# Nanobody variants against a Gemmiger winged helix-turn-helix protein

The site on the winged helix-turn-helix domain-containing protein from Gemmiger posed a problem of mixed chemistry. Alanine, leucine, valine and proline lay among glutamines and arginines, so a binder had to cover nonpolar surface without stranding polar groups away from water or a partner.

Target sequence: MLPTQTECPLQYADIELWPDGRTLQHGVPVALSPTERALLAAFILQAGRALSRRQLLAQVWGVAGGLRTRTVDIHVNHLRRKLGPGLRLVTVFGVGYRLEREG

Starting nanobody (VHH) sequence: QVQLQESGGGLVQPGGSLRLSCAASGDIPSNGFTGWYRQAPGHQRELVAVKDSDGSTMYTESVKGRFTISRDNARKMVYLQMNSLKPEDTAVYYCNAIIFDYGDGNGYLYFYWGQGTQVTVSS

All structures and outcomes here came from computation, and no affinity was measured. Residues are numbered sequentially along each chain, not by an antibody scheme. Every mutation was in the binder, and each variant was built on and compared with the best design so far, called the incumbent.

1. Phe33Leu+Phe100Leu+Phe111Pro replaced three aromatic rings. In CDR1, Phe33 had touched target Leu45 and Gln46. In CDR3, Phe100 had covered target Ala38, Ala42 and Val60, and Phe111 target Leu10, Leu17 and Pro19. Once these mutations were made, the binder was predicted to grip far more loosely than the starting design, which stayed the incumbent. No reliable pose emerged. Lost nonpolar bulk and a proline constraint on CDR3 were both plausible causes.

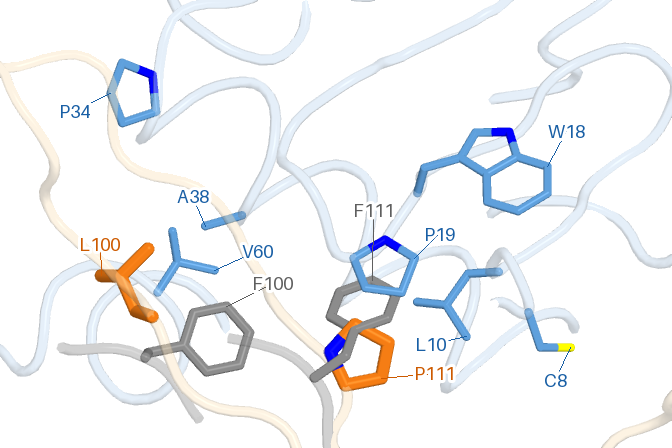
Phe100Leu+Phe111Pro laid onto the earlier pose near target Leu10, Pro19, Ala38 and Val60, with old side chains gray, new ones orange and target residues blue. Dashes in these pictures mark polar contacts in a single prediction; the text counts only contacts that most of the models share.

2. Phe33Asn+Ile98Leu+Leu109Phe changed the ring beside target Leu45 and Gln46, along with two CDR3 residues. Ile98 had rested on target Leu10 and Leu45, and Leu109 on target Ala38 and Ala41. With these mutations, the modelled binder appeared to bind less tightly, and they were dropped. Its placement was uncertain, but asparagine may have covered the target leucine poorly.

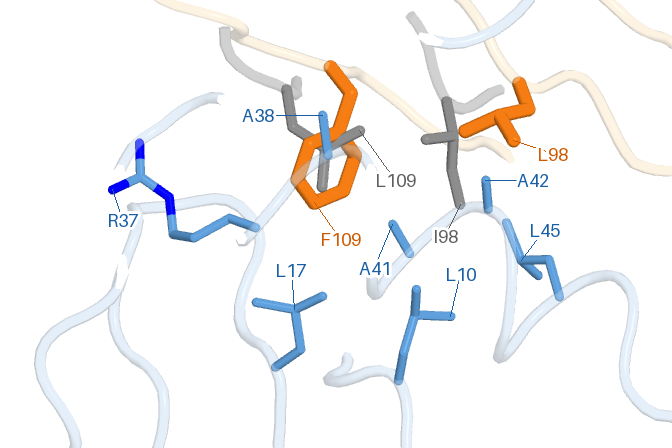
Ile98Leu+Leu109Phe near target Leu10, Ala38, Ala41 and Leu45.

3. Ile98Asp+Phe100Leu+Leu109Asp altered CDR3 residues that had lined the target's helical face at Ala38, Ala41, Ala42 and Leu45. Once they were introduced, the predicted interaction weakened greatly, and the incumbent stayed. There was no dependable pose to inspect, though burying carboxylates against nonpolar side chains would probably have been costly.

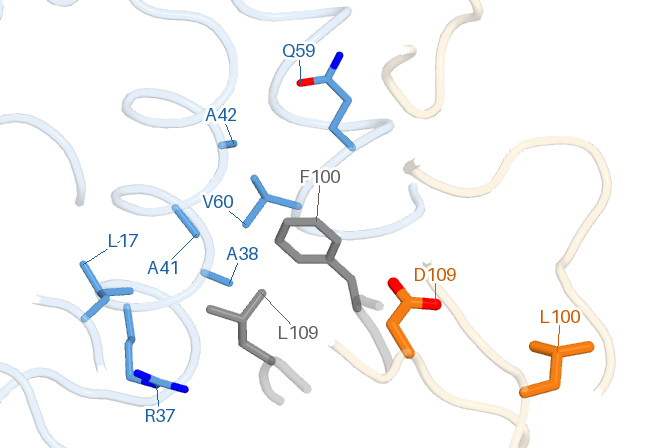
Phe100Leu+Leu109Asp laid onto the earlier pose near target Arg37, Ala38, Ala41 and Val60.

4. Asp52Asn+Leu109Arg+Phe111Trp neutralized a CDR2 aspartate that had grazed target Gln46, Arg49 and Gln59. It also enlarged the CDR3 residues on target Ala38 and Ala41 and on the Leu10, Leu17 and Pro19 patch. As modelled, this was a large loss for binding and was discarded. The contacts could not be resolved. Arginine may have suited the alanines poorly, or tryptophan may have crowded its patch.

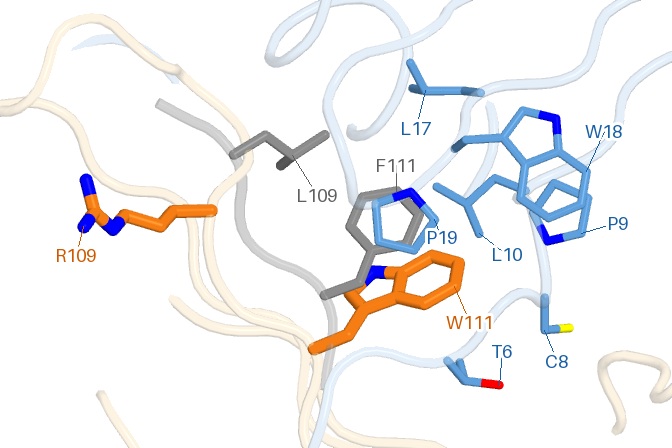
Leu109Arg+Phe111Trp with target Leu10, Leu17, Trp18 and Pro19.

5. Asp52Leu+Phe111Arg made the lightly engaged CDR2 aspartate nonpolar and put a charge where the ring had met target Leu10, Leu17 and Pro19. When introduced into this binder, the pair severely impaired predicted binding and was not kept. No trustworthy pose resulted, but that greasy patch probably offered little to repay stripping water from arginine.

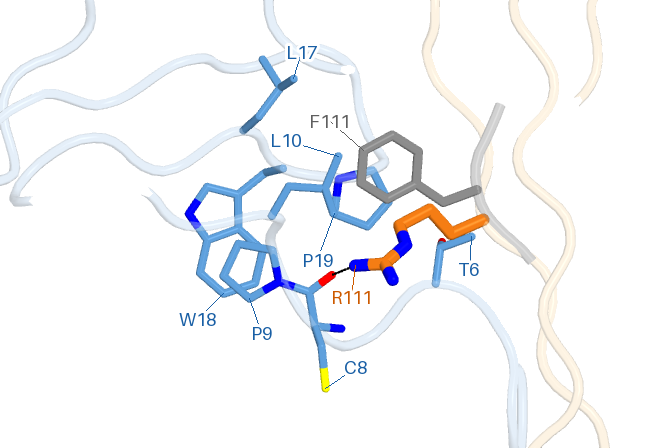
Phe111Arg near target Cys8, Leu10, Leu17 and Pro19.

6. Phe33Arg+Phe100Met put flexible chains in place of the rings on target Leu45 and Gln46 and on target Ala38, Ala42 and Val60. The computed verdict was that binding weakened sharply, so the incumbent stood. The binder could not be placed with confidence. Charge beside target Leu45 was a reasonable suspect, although the mutations were not tested apart.

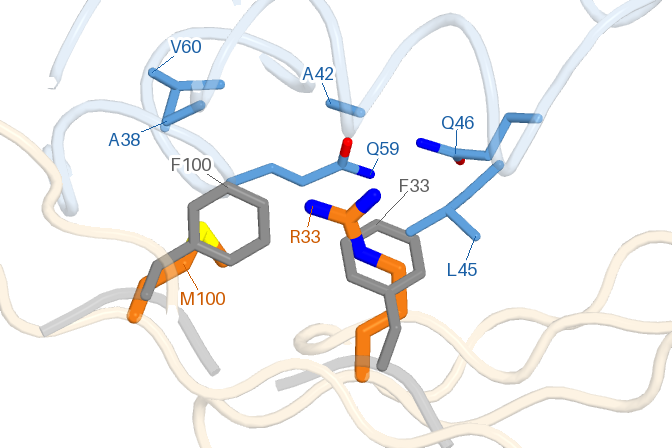
Phe33Arg+Phe100Met near target Ala38, Ala42, Leu45 and Gln46.

7. Phe33Ala+Leu109Glu+Tyr112Arg trimmed the ring on target Leu45 and Gln46, placed an acid opposite target Ala38 and Ala41, and replaced a CDR3 tyrosine that had skimmed target Gln5. Once these were made, the binder was expected to hold far more loosely, and the variant was set aside. Its pose was unsettled, plausibly because two nonpolar contacts were disrupted together.

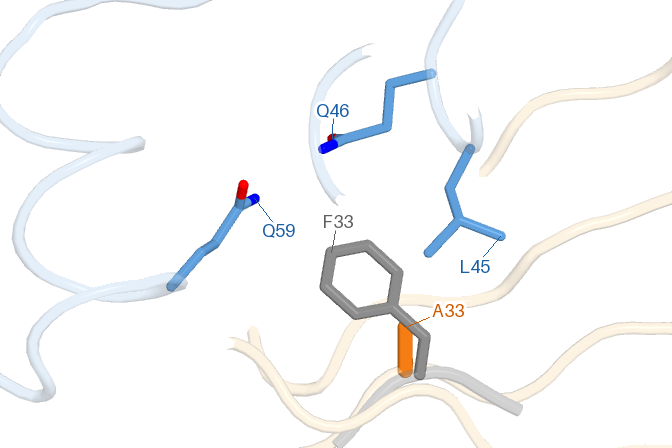
Phe33Ala laid onto the earlier pose near target Leu45, Gln46 and Gln59.

8. Tyr59Phe+Leu109Val+Phe111Gly removed a hydroxyl from a CDR2 residue marginally touching target Arg101, shortened the leucine on the target alanines, and deleted the side chain on target Leu10, Leu17 and Pro19. With these, the modelled binder appeared to bind much less tightly, and the incumbent remained. No firm pose was found. Glycine probably left its patch uncovered and loosened CDR3.

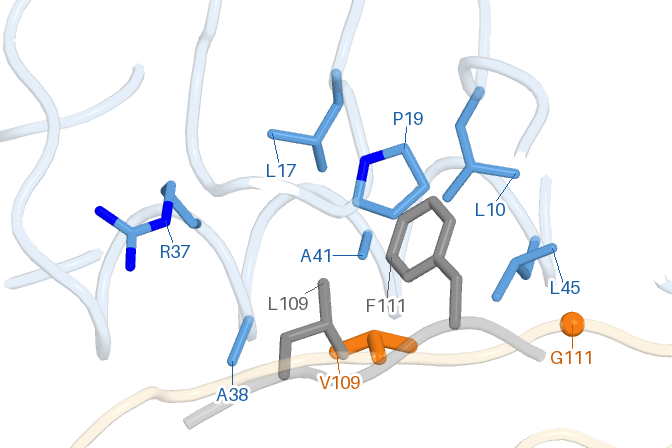
Leu109Val+Phe111Gly near target Leu10, Leu17, Pro19 and Ala38.

9. Asn31Lys+Asp52Tyr+Leu109Asn changed a CDR1 residue with no lasting contact, the aspartate near target Gln46, Arg49 and Gln59, and the leucine on target Ala38 and Ala41. Once they were introduced, the computed interaction weakened markedly, and none was retained. The geometry was uncertain, but an amide facing alanines or a bulky ring in CDR2 could have been responsible.

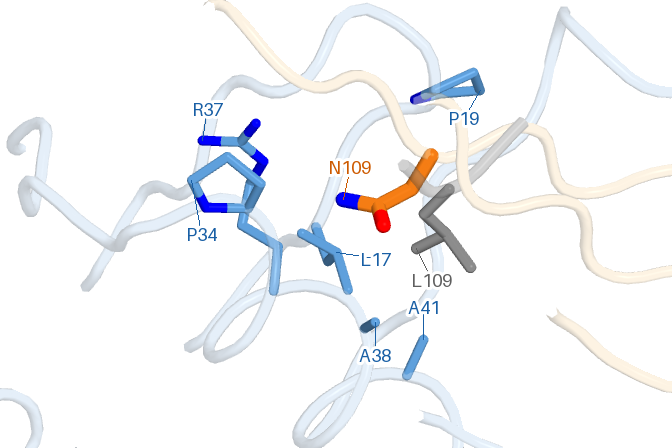
Leu109Asn near target Pro34, Arg37, Ala38 and Ala41.

10. Asn31Leu+Tyr59Phe+Phe100Leu combined two positions that made little or no contact with the ring on target Ala38, Ala42 and Val60. By the prediction, this was a loss for binding, and the incumbent held. No convincing pose was available. Position 100 was the likeliest cause, since only it had been closely packed against the target.

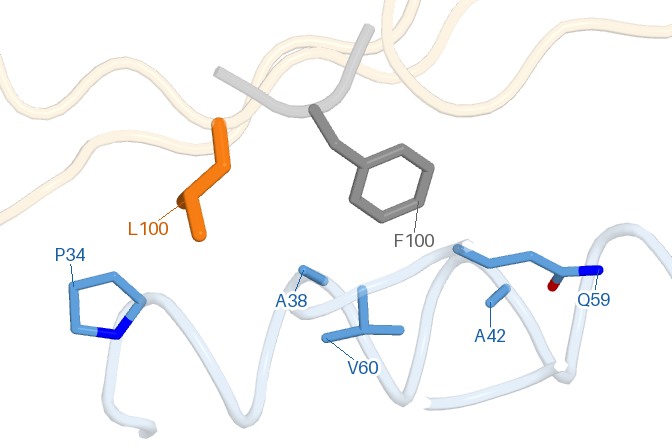
Phe100Leu near target Ala38, Ala42, Gln59 and Val60.

11. Gly32Met+Phe100Met+Tyr102Pro changed the same ring, a CDR1 glycine without steady contact, and a CDR3 tyrosine. Tyr102 had hydrogen-bonded to the backbone of target Gln59 and lain against Val60, Trp61 and Gly62. When introduced, the set impaired predicted binding and was dropped. New contacts could not be assigned. Losing the tyrosine's hold may have mattered in this design, as may adding bulk at position 32.

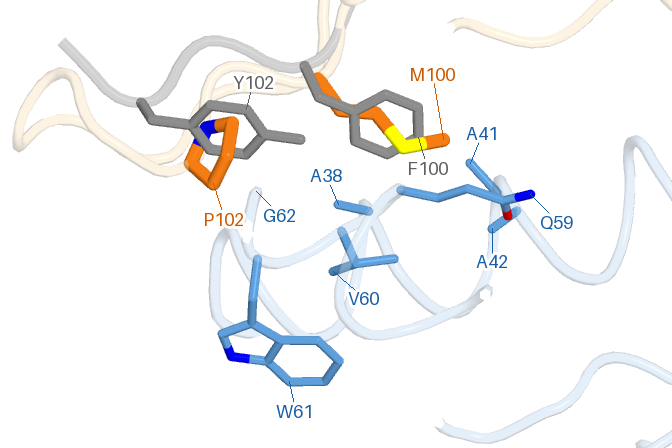
Phe100Met+Tyr102Pro near target Ala38, Gln59, Val60 and Trp61.

12. Met58Thr+Gly107Val+Leu109Pro replaced a CDR2 methionine lying on target Gln46 and Arg49, a CDR3 glycine brushing target Pro34 and Thr35, and the leucine on target Ala38 and Ala41. The prediction was that binding strengthened greatly, and this variant became the incumbent. Val107 hydrogen-bonded through its backbone to target Thr35, including a backbone-to-backbone bond, and nestled against Thr35, Ala38, Val60 and Trp61. Pro109 met target Arg37 and Ala38, while Thr58 made only glancing contacts. Binder Asn106 gained packing against target Pro34 and a hydrogen bond to Thr35, whereas binder Tyr102 lost its bond to target Gln59. The contacts suggested that valine filled a nonpolar gap and anchored the loop, although no variant isolated it.

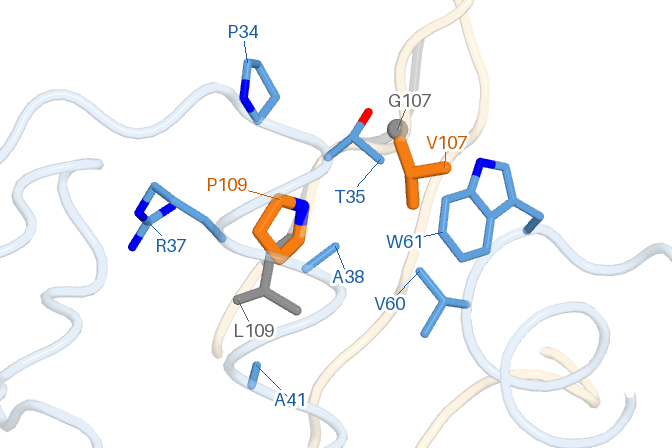
Gly107Val+Leu109Pro near target Thr35, Arg37, Ala38, Val60 and Trp61.

13. Phe33Thr+Asp54Trp+Gly105Tyr shrank the ring now on target Leu45, Gln46 and Gln59, and enlarged CDR2 and CDR3 residues that had just reached target Gln55 and Thr35, respectively. Once these were made, the binder was predicted to grip far more loosely than the incumbent, which stayed. The pose shifted, and Thr33 merely grazed target Gln59. Trp54 reached target Ala58 and Val63, Tyr105 added little, and binder Asp52 lost its hydrogen bond to target Gln59. New bulk at the edge apparently could not replace the central ring.

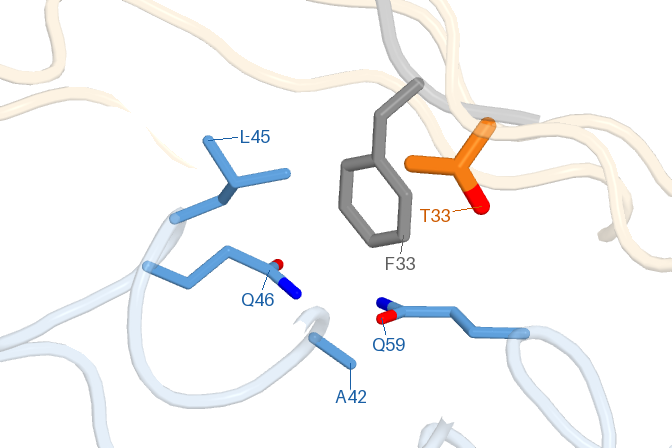
Phe33Thr near target Ala42, Leu45, Gln46 and Gln59.

14. Asp52Thr+Ser53Gly changed adjacent CDR2 residues. In the incumbent, Asp52 had formed a salt bridge with target Arg49 and a hydrogen bond to Gln59, which binder Ser53 touched lightly. With this pair, the modelled binder appeared to bind more tightly, and it became the incumbent. Thr52 sat against target Gln46 and Gln59, while Gly53 made no stable contact. Binder Asp54 gained a hydrogen bond to target Gln59, and binder Tyr102 one to the backbone of target Val60, though some packing was lost at binder positions 33, 98 and 100. The salt bridge may not have repaid the cost of burying a charge, or glycine may have relaxed the loop.

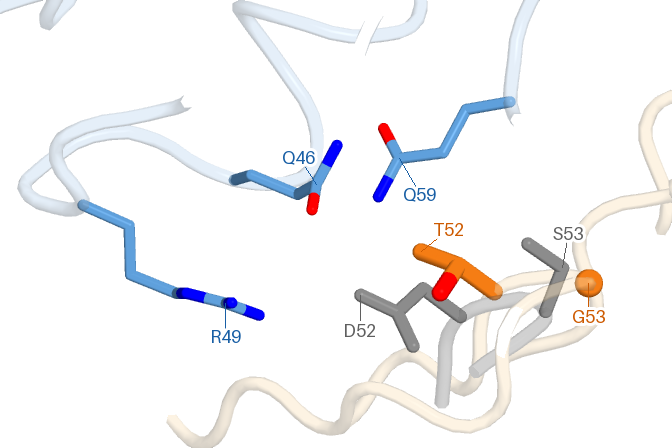
Asp52Thr+Ser53Gly near target Gln46, Arg49 and Gln59.

15. Ile98Val+Pro109Val+Phe111Ile exchanged nonpolar residues in CDR3. Ile98 had touched target Leu45, Pro109 target Pro34, Arg37 and Ala38, and Phe111 target Leu10, Leu17, Trp18, Pro19 and Ala41. Once they were introduced, the predicted interaction strengthened, and all three were carried forward. Val98 kept target Leu45, Val109 kept Arg37 and Ala38, and Ile111 kept Leu10, Leu17 and Pro19. Binder Phe33 regained target Gln46, and binder Phe100 regained Ala42 and Val60, while the hydrogen bonds gained in variant 14 disappeared. Compact branched side chains may have let those rings settle closer.

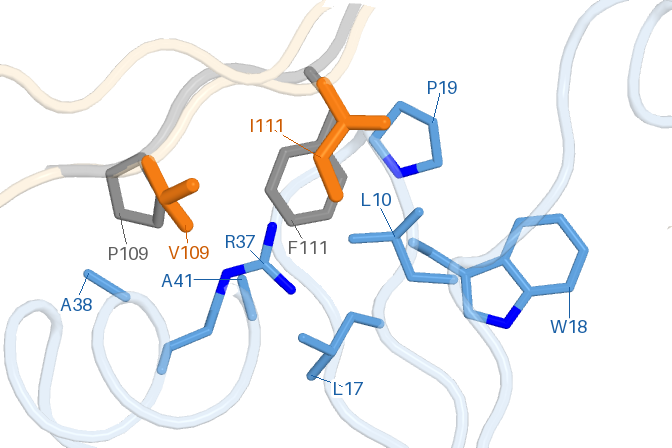
Pro109Val+Phe111Ile near target Leu10, Leu17, Pro19, Arg37 and Ala38.

16. Phe100Met+Tyr102Pro+Val109Pro replaced the ring on target Ala38, Ala42 and Val60, the tyrosine now resting only on target Trp61, and the valine on target Arg37 and Ala38. As modelled, this was roughly a non-event for binding, and the incumbent was kept. Met100 still covered target Ala38 and Val60, Pro102 had no steady partner, and Pro109 added target Pro34. The first two mutations had also been in variant 11, so perhaps the anchor at position 107 now made them tolerable, or Gly32Met had caused that earlier loss.

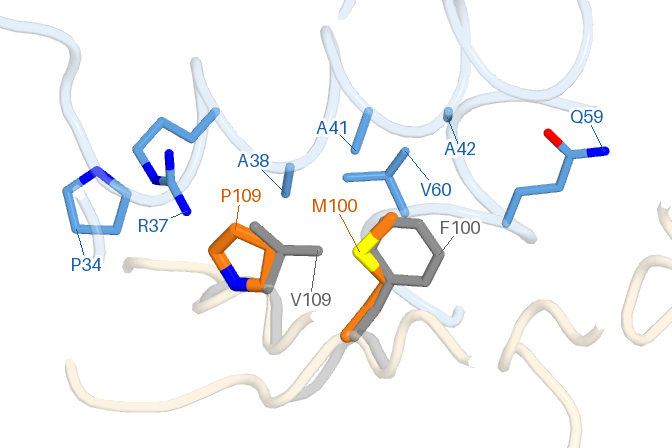
Phe100Met+Val109Pro near target Pro34, Arg37, Ala38 and Val60.

17. Thr52Gly+Thr58Tyr+Ile111Asn changed two CDR2 threonines lying against target Gln46 and the isoleucine on target Leu10, Leu17 and Pro19. When introduced, they greatly impaired predicted binding and were not kept. In a shifted pose, Gly52 lost contact and Asn111 left its patch for target Leu45. Tyr58 hydrogen-bonded to the backbone of target Gly48 and leaned on Arg49, and framework Glu46 formed a salt bridge with target Arg101. These polar gains apparently failed to offset the lost nonpolar packing.

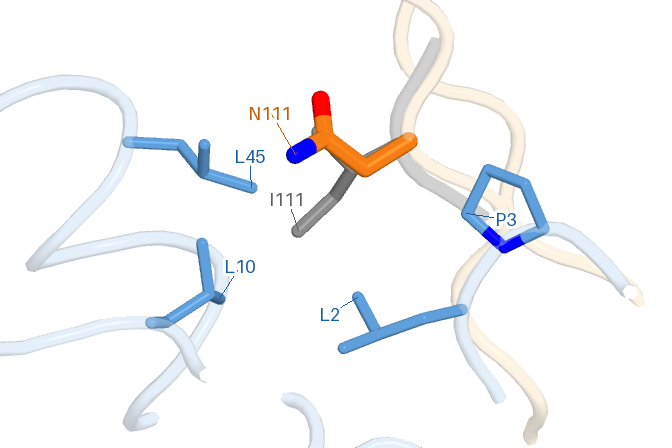
Ile111Asn, with the old binder laid onto the new pose, near target Leu2, Pro3, Leu10 and Leu45.

The best design overall was variant 15, which had a confidently modelled interface and was predicted to bind far better than the start. It carried Asp52Thr+Ser53Gly+Met58Thr+Ile98Val+Gly107Val+Leu109Val+Phe111Ile.

Final sequence: QVQLQESGGGLVQPGGSLRLSCAASGDIPSNGFTGWYRQAPGHQRELVAVKTGDGSTTYTESVKGRFTISRDNARKMVYLQMNSLKPEDTAVYYCNAVIFDYGDGNVYVYIYWGQGTQVTVSS

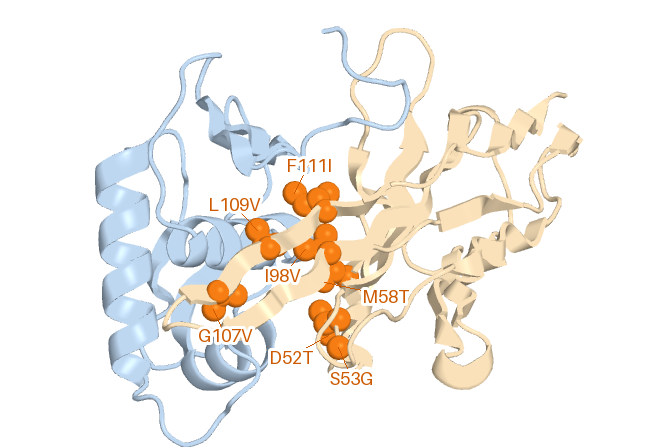
The final complex, with the target pale blue, the binder pale orange and side chains that differ from the start as orange spheres.

The predictions favored a largely nonpolar binding face. Binder Phe33 covered target Ala42, Leu45, Gln46 and Gln59, and every variant replacing it fared worse, though always alongside other mutations. Binder Tyr37, Leu47, Val50 and Val98 also surrounded target Leu45, while framework Arg45 and Trp113 held the stretch around target Cys8. Over target Ala38 and Val60, binder position 100 suited phenylalanine, with methionine tolerated in one setting.

Elsewhere the predictions favored compact side chains: valine at 107 with its backbone bonded to target Thr35, valine or proline at 109, isoleucine or the original phenylalanine at 111, and threonines at 52 and 58 beside target Gln46. They disfavored combinations that put charged or polar residues at binder positions 33, 98, 109 or 111, or glycine, proline or tryptophan at 111. Preserving this close nonpolar fit appeared to matter more than keeping or adding a salt bridge.